Scientist: The target is a DUF1990 domain-containing protein from Deinococcus, possibly just one domain of it, and the binder is a 75-residue minibinder.
Target sequence: MTVYFSKPEAIALERHLETLKEAPLSFPSLEYAREHYHRDFVEFKVGQGDAAFKRAKVSLQAWSQFNLGWTFAVPQGRRLAVCINVLGLWVLAPHRMMDLRESPRYYRAVLGTLKGNPLSGVEVFEVSLSPFNEVMVRIESYAEPQGIYKLFGWWVRKLQLKVFQSFQARMTTSTVH
Starting binder: MDKDYYFKIPEIGYVLKIDSDGNFYRAISENDGDYEWEEIDDDDDDDDIEELLDDLEKLSKMSSDDLKDYFDDLR

In silico complex, binder last:
């Protein structure tokens, strides 16, 4: 587990991700995570029509769900470093892109955790444009706490829900006319 | 809360204080046993602080070797 006393610079996180370029996922598979890990999800409407779909898709492609001030994300290739402030310490949560699907009416990105992550499991980020022109965002996780965070299980769950809820509020607020 | 609570991980230089009003602080420096404190921002003041204190107590009972095994890199 990698922890910083001060907010790390992007280059430090990129250097850390380079050490993980060949690292396996910290869990067996997506199927295993779905069967054995705790599931959390949020699903919400963000608007109507193709323009709202494209805006929501761009937001997920930029990893905006992690850009909350007390969290931020730094991508490097197919890997993503999420850094989270926990009780005054910045905790590094490294991920790898497991799957990416994109079509005119659908977007899906799947992140899997790498070694040193406070969680093991997957996060699934989706946006869809329904046949009725509704734009839906779905964020779903199958994860369990690792190492010291097994002792903070309720706190880790609270932080995860805060990330989902904060992103939902931002997405629905920005679509209100 | 009647008094301040302290949680320390000396192996990594981490010191947490929770004052009697429920405010959270992290030590940013130490001089002869006196700490300089930085308040930790908290979006939710009505959190289940008792559950947090129980978890911190469990950590305080861990050996230094066990704690070092959880913290493999600190910067």
């Amino acid at each position: 587990m990698t922890v910083y006393f001060s907010k790390p610079e992007a280059i430090a996180l990129e250097r850390h991700l380079e050490t993980l370029k060949e690292a396996p996922l910290s869990f067996p598979s997506l199927e295993y995570a779905r069967e054995h890990y705790h599931r959390d999800f949020v699903e919400f409407k963000v608007g109507q029509g193709d323009a709202a779909f494209k805006r929501a898709k761009v937001s997920l492609q930029a990893w905006s769900q992690f850009n909350l001030g007390w969290t931020f994300a730094v991508p490097q290739g197919r890997r993503l470093a999420v850094c989270i402030n926990v009780l005054g310490l910045w905790v590094l949560a490294p991920h790898r892109m497991m799957d990416l699907r994109e079509s005119p009416r659908y977007y899906r990105a799947v992140l899997g955790t790498l070694k040193g992550n406070p969680l093991s499991g997957v996060e699934v980020f989706e946006v869809s444009l329904s046949p009725f022109n509704e734009v839906m965002v779905r964020i779903e996780s199958y994860a369990e706490p690792q190492g010291i965070y097994k002792l903070f299980g309720w706190w880790v769950r609270k932080l995860q829900l805060k990330v989902f809820q904060s992103f939902q509020a931002r997405m629905t607020t920005s679509t209100v006319h | 809360m009647d008094k301040d609570y302290y949680f320390k991980i000396p192996e990594i230089g981490y010191v947490l204080k929770i004052d009697s009003d429920g405010n959270f602080y992290r030590a940013i420096s130490e001089n002869d046993g006196d700490y300089e404190w930085e308040e930790i921002d908290d979006d939710d003041d009505d959190d289940d602080i008792e559950e947090l204190l129980d978890d911190l107590e469990k950590l305080s009972k861990m050996s230094s070797d066990d704690l070092k095994d959880y913290f493999d890199d600190l910067r």

Colleague: No one has measured an affinity behind any of this; the structures and the binding outcomes alike are computed predictions.

Scientist: Take D48M/D55F, two substitutions in the binder's helix 1. What outcome for binding would you anticipate?

Colleague: A decline, by the prediction. Both substitutions remove an acid: M48 is flexible and nonpolar, F55 bulky and aromatic. But neither the starting design nor this mutant is modelled in a dependable position on the target, so no contacts can explain the result. The start remains the current lead.

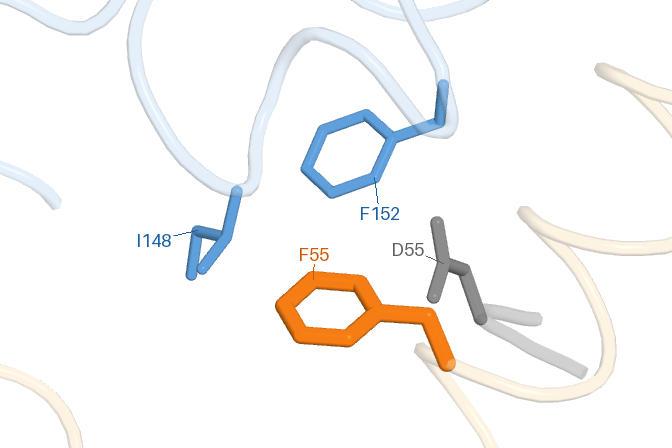
Close-up of D55F, with the old binder laid onto the new pose: old side chain gray, new one orange, and the target's I148 and F152 blue. Each close-up shows one of several predicted models, with close polar atoms joined by dashes; a bond that most other predictions lack is treated as absent in the text.

Scientist: How would G13L/D48E change the interaction? G13 is in strand 2, D48 in helix 1.

Colleague: It is predicted to weaken it. L13 puts a bulky nonpolar side chain where there was none, while E48 keeps the negative charge on a longer arm. The placement on the target is still unreliable before and after, so the cause stays open. The current lead is unchanged.

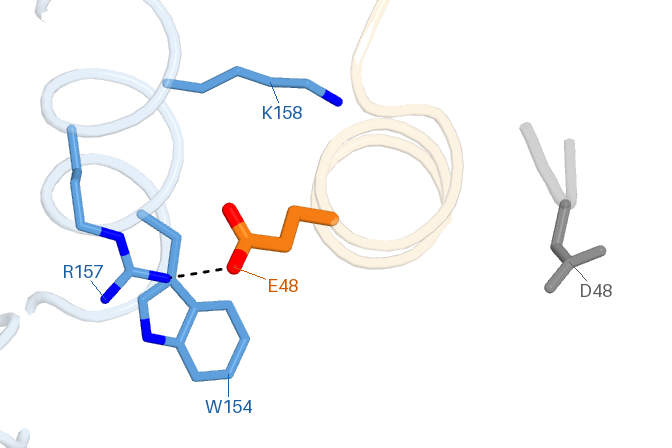
Close-up of D48E, with the old binder laid onto the new pose and the target's W154, R157 and K158 drawn.

Scientist: Is the F71Y/L74K mutant worth synthesizing if the goal is tighter binding? F71 is in a loop near the C-terminus, L74 in strand 5.

Colleague: No, it is predicted to bind worse than the current lead, which stays. Y71 adds a hydroxyl to an aromatic ring, and K74 replaces a nonpolar side chain with a charged one. Neither model offers a trustworthy interface, so I can't say which change matters.

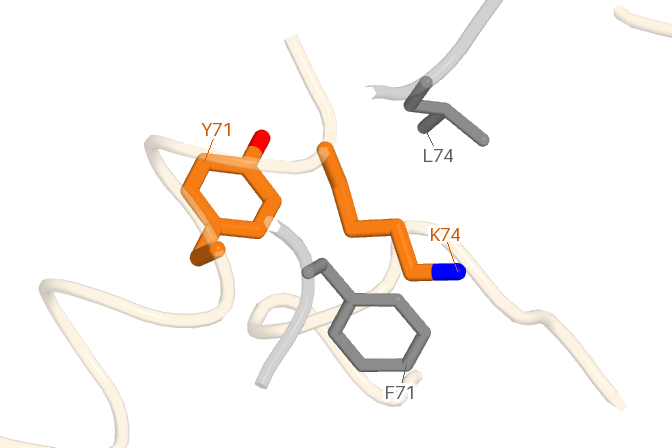
Close-up of F71Y and L74K, with the old binder laid onto the new pose and no target residue close enough to be drawn.

Scientist: Try D55E/S63D/D72Y: helix 1, then two loop positions. What outcome would you anticipate?

Colleague: A decline is predicted. E55 only lengthens an acid, D63 adds a negative charge, and Y72 trades a charge for an aromatic ring. With no settled pose on either side, the contacts can't separate the three. The starting design is still the current lead.

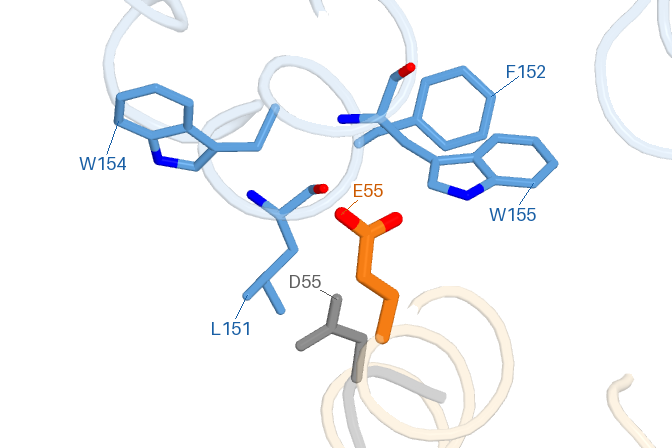
Close-up of D55E, with the target's L151, F152, W154 and W155 drawn.

Scientist: How would D43Y/Y70E change the interaction? D43 is in a loop before helix 1, Y70 at helix 2.

Colleague: It is predicted to strengthen it greatly, and the model now has a confident interface. The Y43 side chain hydrogen-bonds to the backbone of the target's N85 and lies against L87 and W155. E70 packs against G147 and I148, its side chain bonds to the backbone of I148, and its own backbone pairs with that of M1. Tyrosine probably suits a spot offering both nonpolar and polar partners, though the two substitutions can't be credited separately. Both carry forward: this is the current lead.

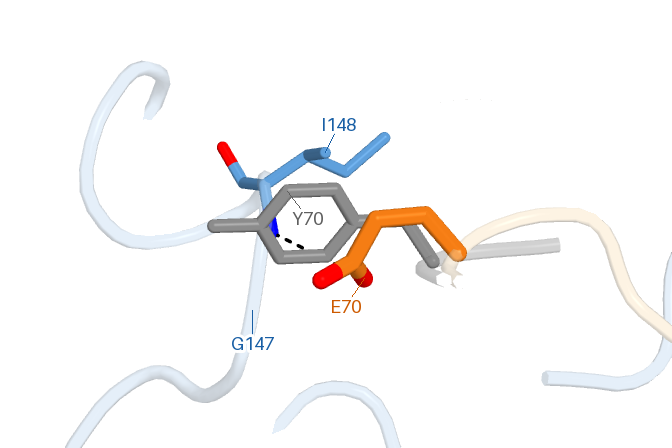
Close-up of Y70E, with the target's G147 and I148 drawn.

Scientist: On that lead, is R26E/I40L worth synthesizing? R26 is in strand 3, I40 in a loop.

Colleague: No, it is predicted to bind far worse. In the lead, the R26 side chain hydrogen-bonds to the backbones of the target's F5 and G88 and packs on G88, while I40 rests on L87 and G88. The mutant has no reliable pose. Reversing the charge at 26 plausibly costs that anchor, but I40L came along, so blame is shared. The lead stays.

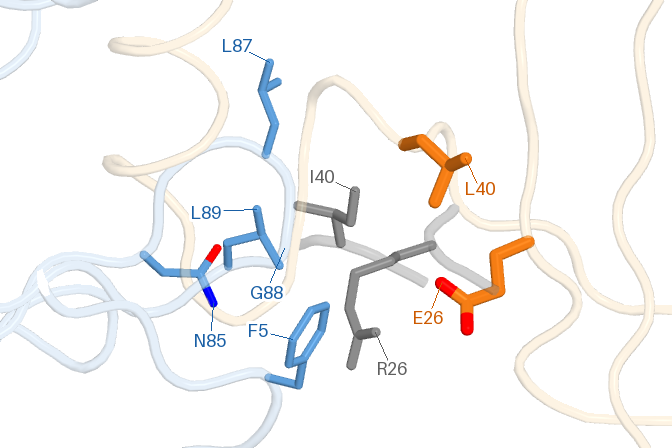
Close-up of R26E and I40L, with the variant laid onto the earlier design's pose and the target's F5, N85, L87, G88 and L89 drawn.

Scientist: R26F/D73R, then, with D73 in strand 5. What outcome would you anticipate?

Colleague: A large decline, as predicted, and the lead stays. D73 pairs backbone to backbone with the target's M1 and V3, and its side chain hydrogen-bonds to T2 and packs on it. Again the mutant loses any dependable pose. Phenylalanine can't replace arginine's polar contacts at 26, which may contribute, but D73R is an equal suspect.

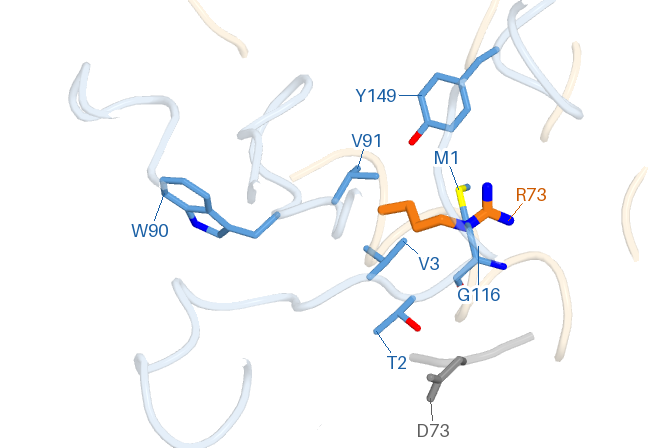
Close-up of D73R, with the variant laid onto the earlier design's pose and the target's M1, T2, V3, W90, V91, G116 and Y149 drawn.

Scientist: How would E51Y/K58H, both in helix 1, change the interaction?

Colleague: It likely wouldn't change it, according to the prediction. E51 packs on the target's W154, and so does Y51. K58 packs on L151, whereas H58 only grazes it. Nearby, the D55 side chain gains hydrogen bonds to the backbones of W154 and W155, while D73 loses its backbone bond with M1. These gains and losses may roughly cancel. The current lead is kept.

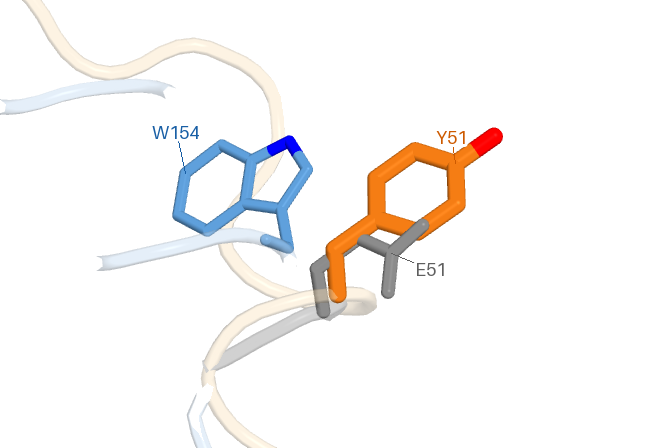
Close-up of E51Y, with the target's W154 drawn.

Scientist: Is D45E/F71Y worth synthesizing? Both are loop positions.

Colleague: No, it is predicted to bind far worse. D45 was only brushing the target's K158, and E45 makes no steady contact. Y71 keeps F71's packing on M1, V3 and I148. Elsewhere, D48 leaves W154, L52 leaves L87, and D73 loses its backbone bond with M1, though D47 reaches W155, D55 bonds to W154 and L74 touches V3. Those shifts don't clearly account for so large a drop. The lead stands.

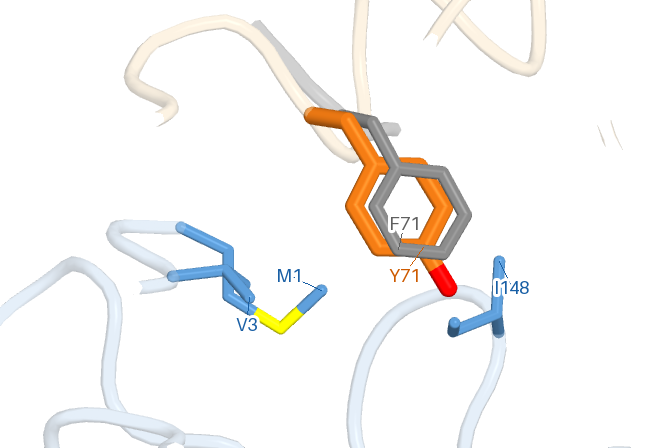
Close-up of F71Y, with the target's M1, V3 and I148 drawn.

Scientist: What about Y43F/E51Q/E70Q? What outcome would you anticipate?

Colleague: A large decline is predicted, so the lead stays. F43 packs on the target's W154 and W155 but loses Y43's hydrogen bond to the backbone of N85 and its contact with L87. Q51 still packs on W154. Q70 keeps its hydrogen bonds to M1 and I148 but leaves G147. D73 also loses its bonds to M1 and T2. Losing the hydroxyl at 43 probably hurts, though three substitutions came together.

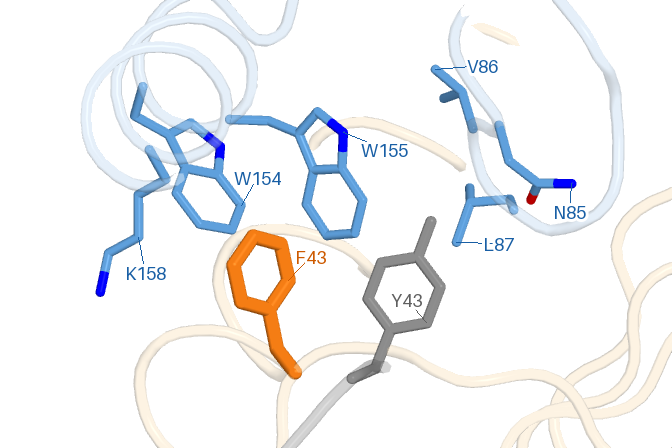
Close-up of Y43F, with the target's N85, V86, L87, W154, W155 and K158 drawn.

Scientist: How would R26Y/Y43V/D73R change the interaction?

Colleague: It is predicted to weaken it severely, with no reliable pose left. The mutant replaces R26, which holds the backbones of the target's F5 and G88; Y43, which reaches N85, L87 and W155; and D73, which holds M1, T2 and V3. V43 is small and has no polar group, a plausible handicap, but nothing isolates it. The current lead is unchanged.

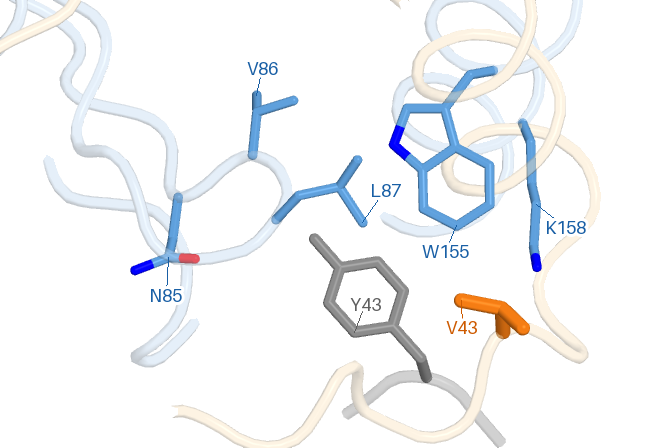
Close-up of Y43V, with the variant laid onto the earlier design's pose and the target's N85, V86, L87, W155 and K158 drawn.

Scientist: Is D42F/D73R worth synthesizing? D42 sits in the loop before helix 1.

Colleague: No, it is predicted to bind far worse, and the lead stays. D42 only skims the target's K162, while F42 packs on L87 and W155. R73, though, barely meets V3, losing D73's bonds to M1, V3 and T2. R75 drops its backbone bond with V3, and D72 picks one up with M1. The new nonpolar contact apparently doesn't make up for the lost hydrogen bonds.

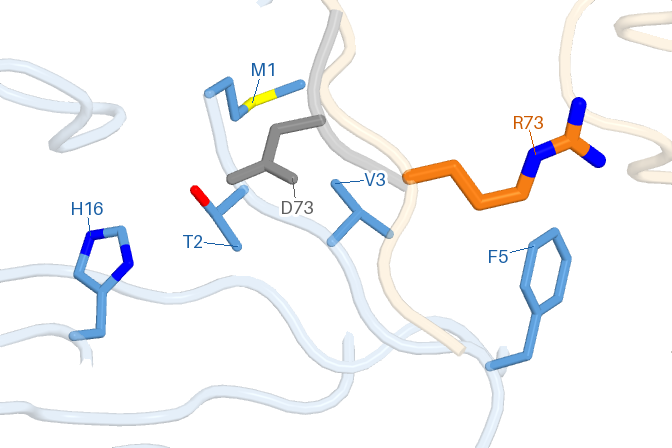
Close-up of D73R, with the target's M1, T2, V3, F5 and H16 drawn.

Scientist: D42I/D44E, in the same loop: what outcome would you anticipate?

Colleague: Essentially no change is predicted. Both aspartates only graze the target's K162. I42 packs on L87 and E44 on W155, while Y43 touches N85, D45 forms a salt bridge with K162, and L52 reaches F152. Against that, F24 leaves L87 and R26 loses its contacts with G88. The trade may simply balance. The lead is kept.

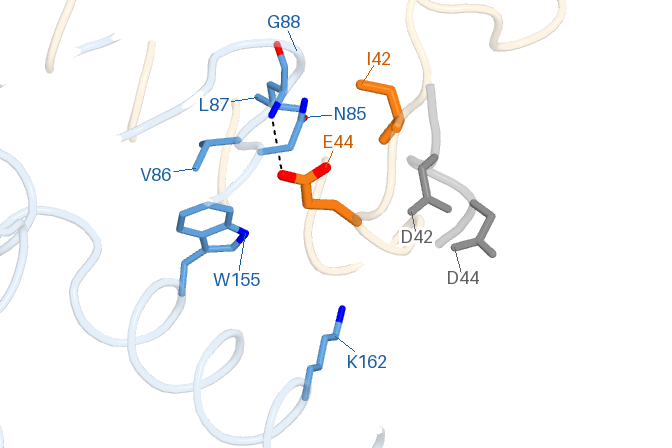
Close-up of D44E and D42I, with the old binder laid onto the new pose and the target's N85, V86, L87, G88, W155 and K162 drawn.

Scientist: How would E51R/D55P/D72Y change the interaction?

Colleague: It is predicted to strengthen it. R51 still packs on the target's W154. P55 touches L151 as well as F152, where D55 met only F152. Y72 packs on M1, replacing D72's hydrogen bond to the M1 backbone. L52 exchanges L87 for F152 and W154, E70 adds packing on M1, and L74 leaves F5. Nonpolar P55 probably suits its nonpolar neighbors better than an acid, but the gain belongs to all three together. R51, P55 and Y72 join Y43 and E70 in the current lead.

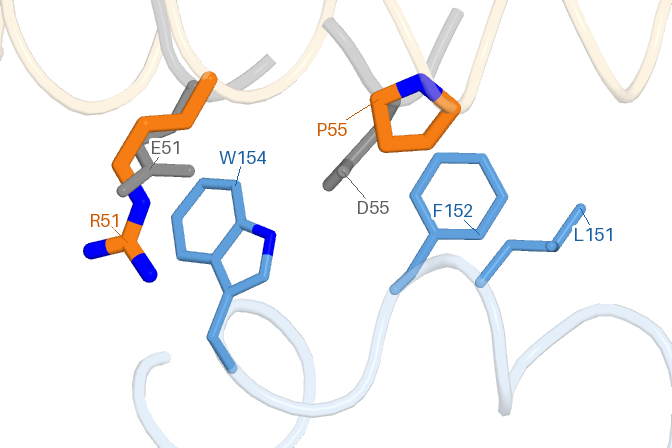
Close-up of D55P and E51R, with the target's L151, F152 and W154 drawn.

Scientist: Is F24M/Y43R worth synthesizing? F24 is in strand 3.

Colleague: Yes, likely worth it: better binding is predicted. M24 keeps F24's packing on the target's L87. Y43 in this lead packs only on W155; R43 packs on W70, its side chain hydrogen-bonds to the N85 backbone, and its own backbone bonds to K162. Beside it, D44 gains packing and a hydrogen bond on W155 plus a salt bridge with K162. The added polar contacts may drive the gain, but the pair isn't separated. M24 and R43 enter the current lead.

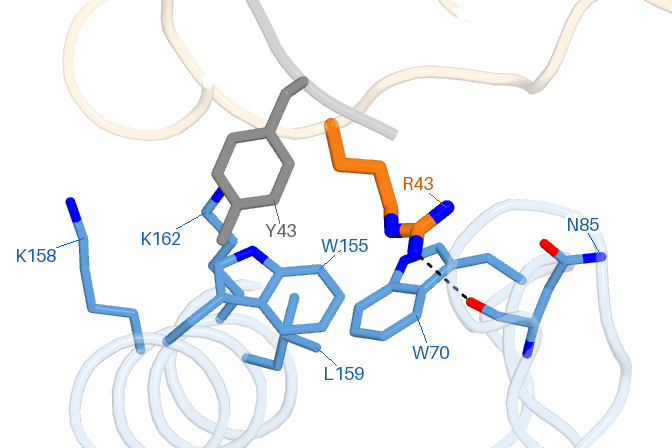
Close-up of Y43R, with the target's W70, N85, W155, K158, L159 and K162 drawn.

Scientist: R43F/L59I, with L59 in helix 1: what outcome would you anticipate?

Colleague: A large decline is predicted, and the lead stays. F43 packs on the target's L87, W154 and W155 but gives up R43's contacts with W70, N85 and K162. I59 keeps F152 and loses I148. M24 leaves L87, and D44 loses W155, though D42 gains a hydrogen bond to the L87 backbone. An aromatic ring without a polar group again looks insufficient at 43, with L59I a possible contributor.

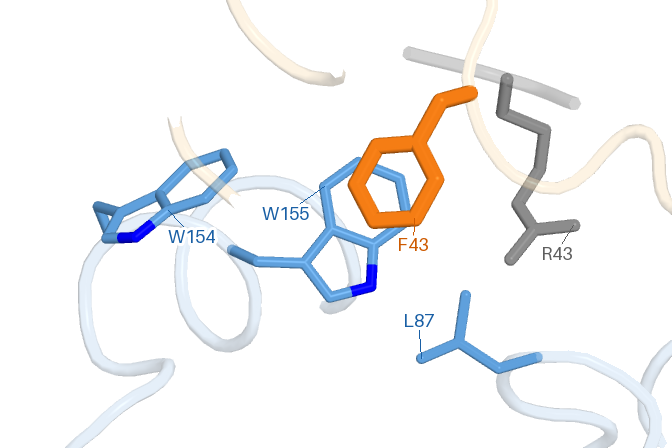
Close-up of R43F, with the old binder laid onto the new pose and the target's L87, W154 and W155 drawn.

Scientist: How would R26T/Y72V change the interaction?

Colleague: It is predicted to weaken it greatly. R26 holds the backbones of the target's F5 and G88 and packs on G88 and L89; T26 barely meets L87 and G88. V72 likewise only brushes M1, where Y72 packed. The whole pose shifts, and R43 loses its hydrogen bonds to N85 and K162, D44 its bond to W155. Threonine is probably too short to do arginine's job, though Y72V may add to the damage. The lead is unchanged.

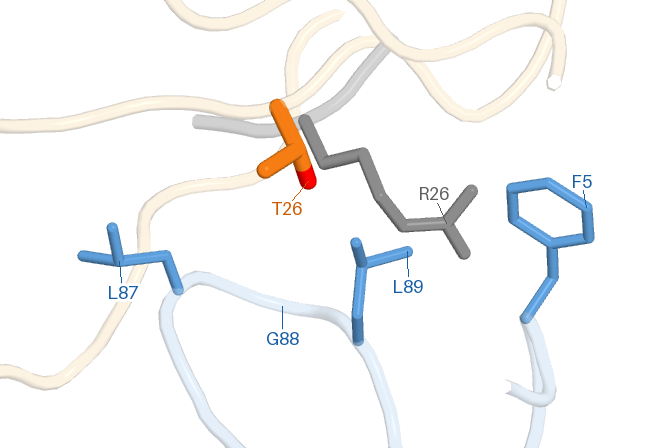
Close-up of R26T, with the target's F5, L87, G88 and L89 drawn.

Scientist: Is E70Y/D73R worth synthesizing?

Colleague: No, it is predicted to bind far worse, so the lead stays. Y70 still packs on the target's G147 and I148 but loses E70's hydrogen bonds to M1 and I148. R73 packs on T2 and finds H16, yet loses the bonds to M1, V3 and T2. R43 also loses its contacts with W70, N85 and K162. Losing both acids' polar contacts likely matters, in shares I can't assign.

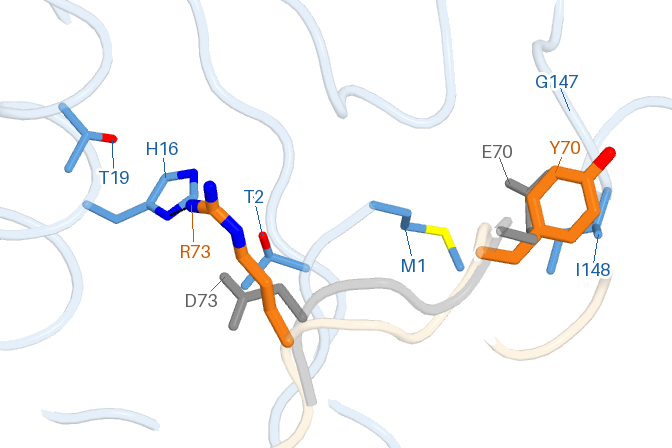
Close-up of D73R and E70Y, with the target's M1, T2, H16, T19, G147 and I148 drawn.

Scientist: So which design is the overall best, and what separates it from the start?

Colleague: The F24M/Y43R mutant. Relative to the start it carries F24M, D43R, E51R, D55P, Y70E and D72Y, and it is predicted to bind far better, with a confident interface.
Final binder: MDKDYYFKIPEIGYVLKIDSDGNMYRAISENDGDYEWEEIDDRDDDDDIERLLDPLEKLSKMSSDDLKDEFYDLR

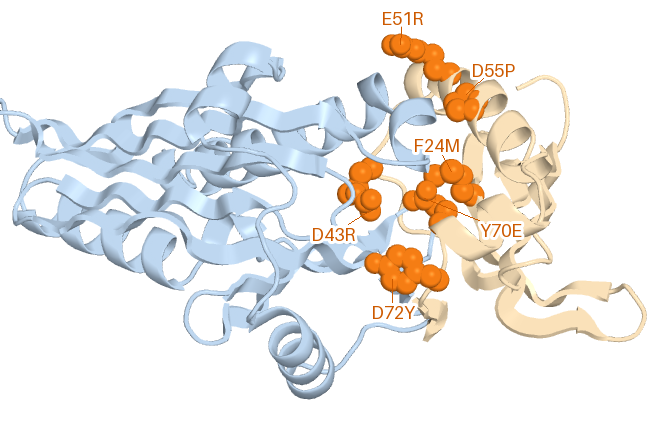
The whole final complex, with the target pale blue, the binder pale orange, and the side chains that differ from the start as orange spheres.

Scientist: What does this target want from a binder?

Colleague: The predictions favor three cooperating regions. First, keep arginine at 26, holding the backbones of the target's F5 and G88. Glutamate, phenylalanine, tyrosine and threonine all coincide with large predicted losses there, though always alongside other substitutions.

Second, the loop before helix 1 wants polar reach as well as packing. At 43, tyrosine and then arginine appear in improved designs, both able to bond to the N85 backbone; phenylalanine and valine appear only in poorer ones. An acid at 44 can meet W155 and K162. Helix 1 then needs nonpolar side chains, L52, P55, L56 and L59, against I148, L151, F152 and the two tryptophans. Position 51 looks tolerant, since every side chain modelled there in a confident pose packs on W154.

Third, the C-terminal end should keep E70 and D73, which hold M1, T2, V3 and I148. Arginine at 73 accompanies a large predicted loss every time, never alone. F71 packs on M1, V3 and I148, and tyrosine there brings no predicted benefit. At 72, tyrosine packs on M1, but its record is mixed: it sits in one poorer mutant of the unsettled start and in one improved lead.

Above all, avoid trading these hydrogen bonds for extra nonpolar contact: F42 and F43 both gain packing in mutants predicted to bind far worse. Since substitutions came in groups, testing them singly would show which ones matter.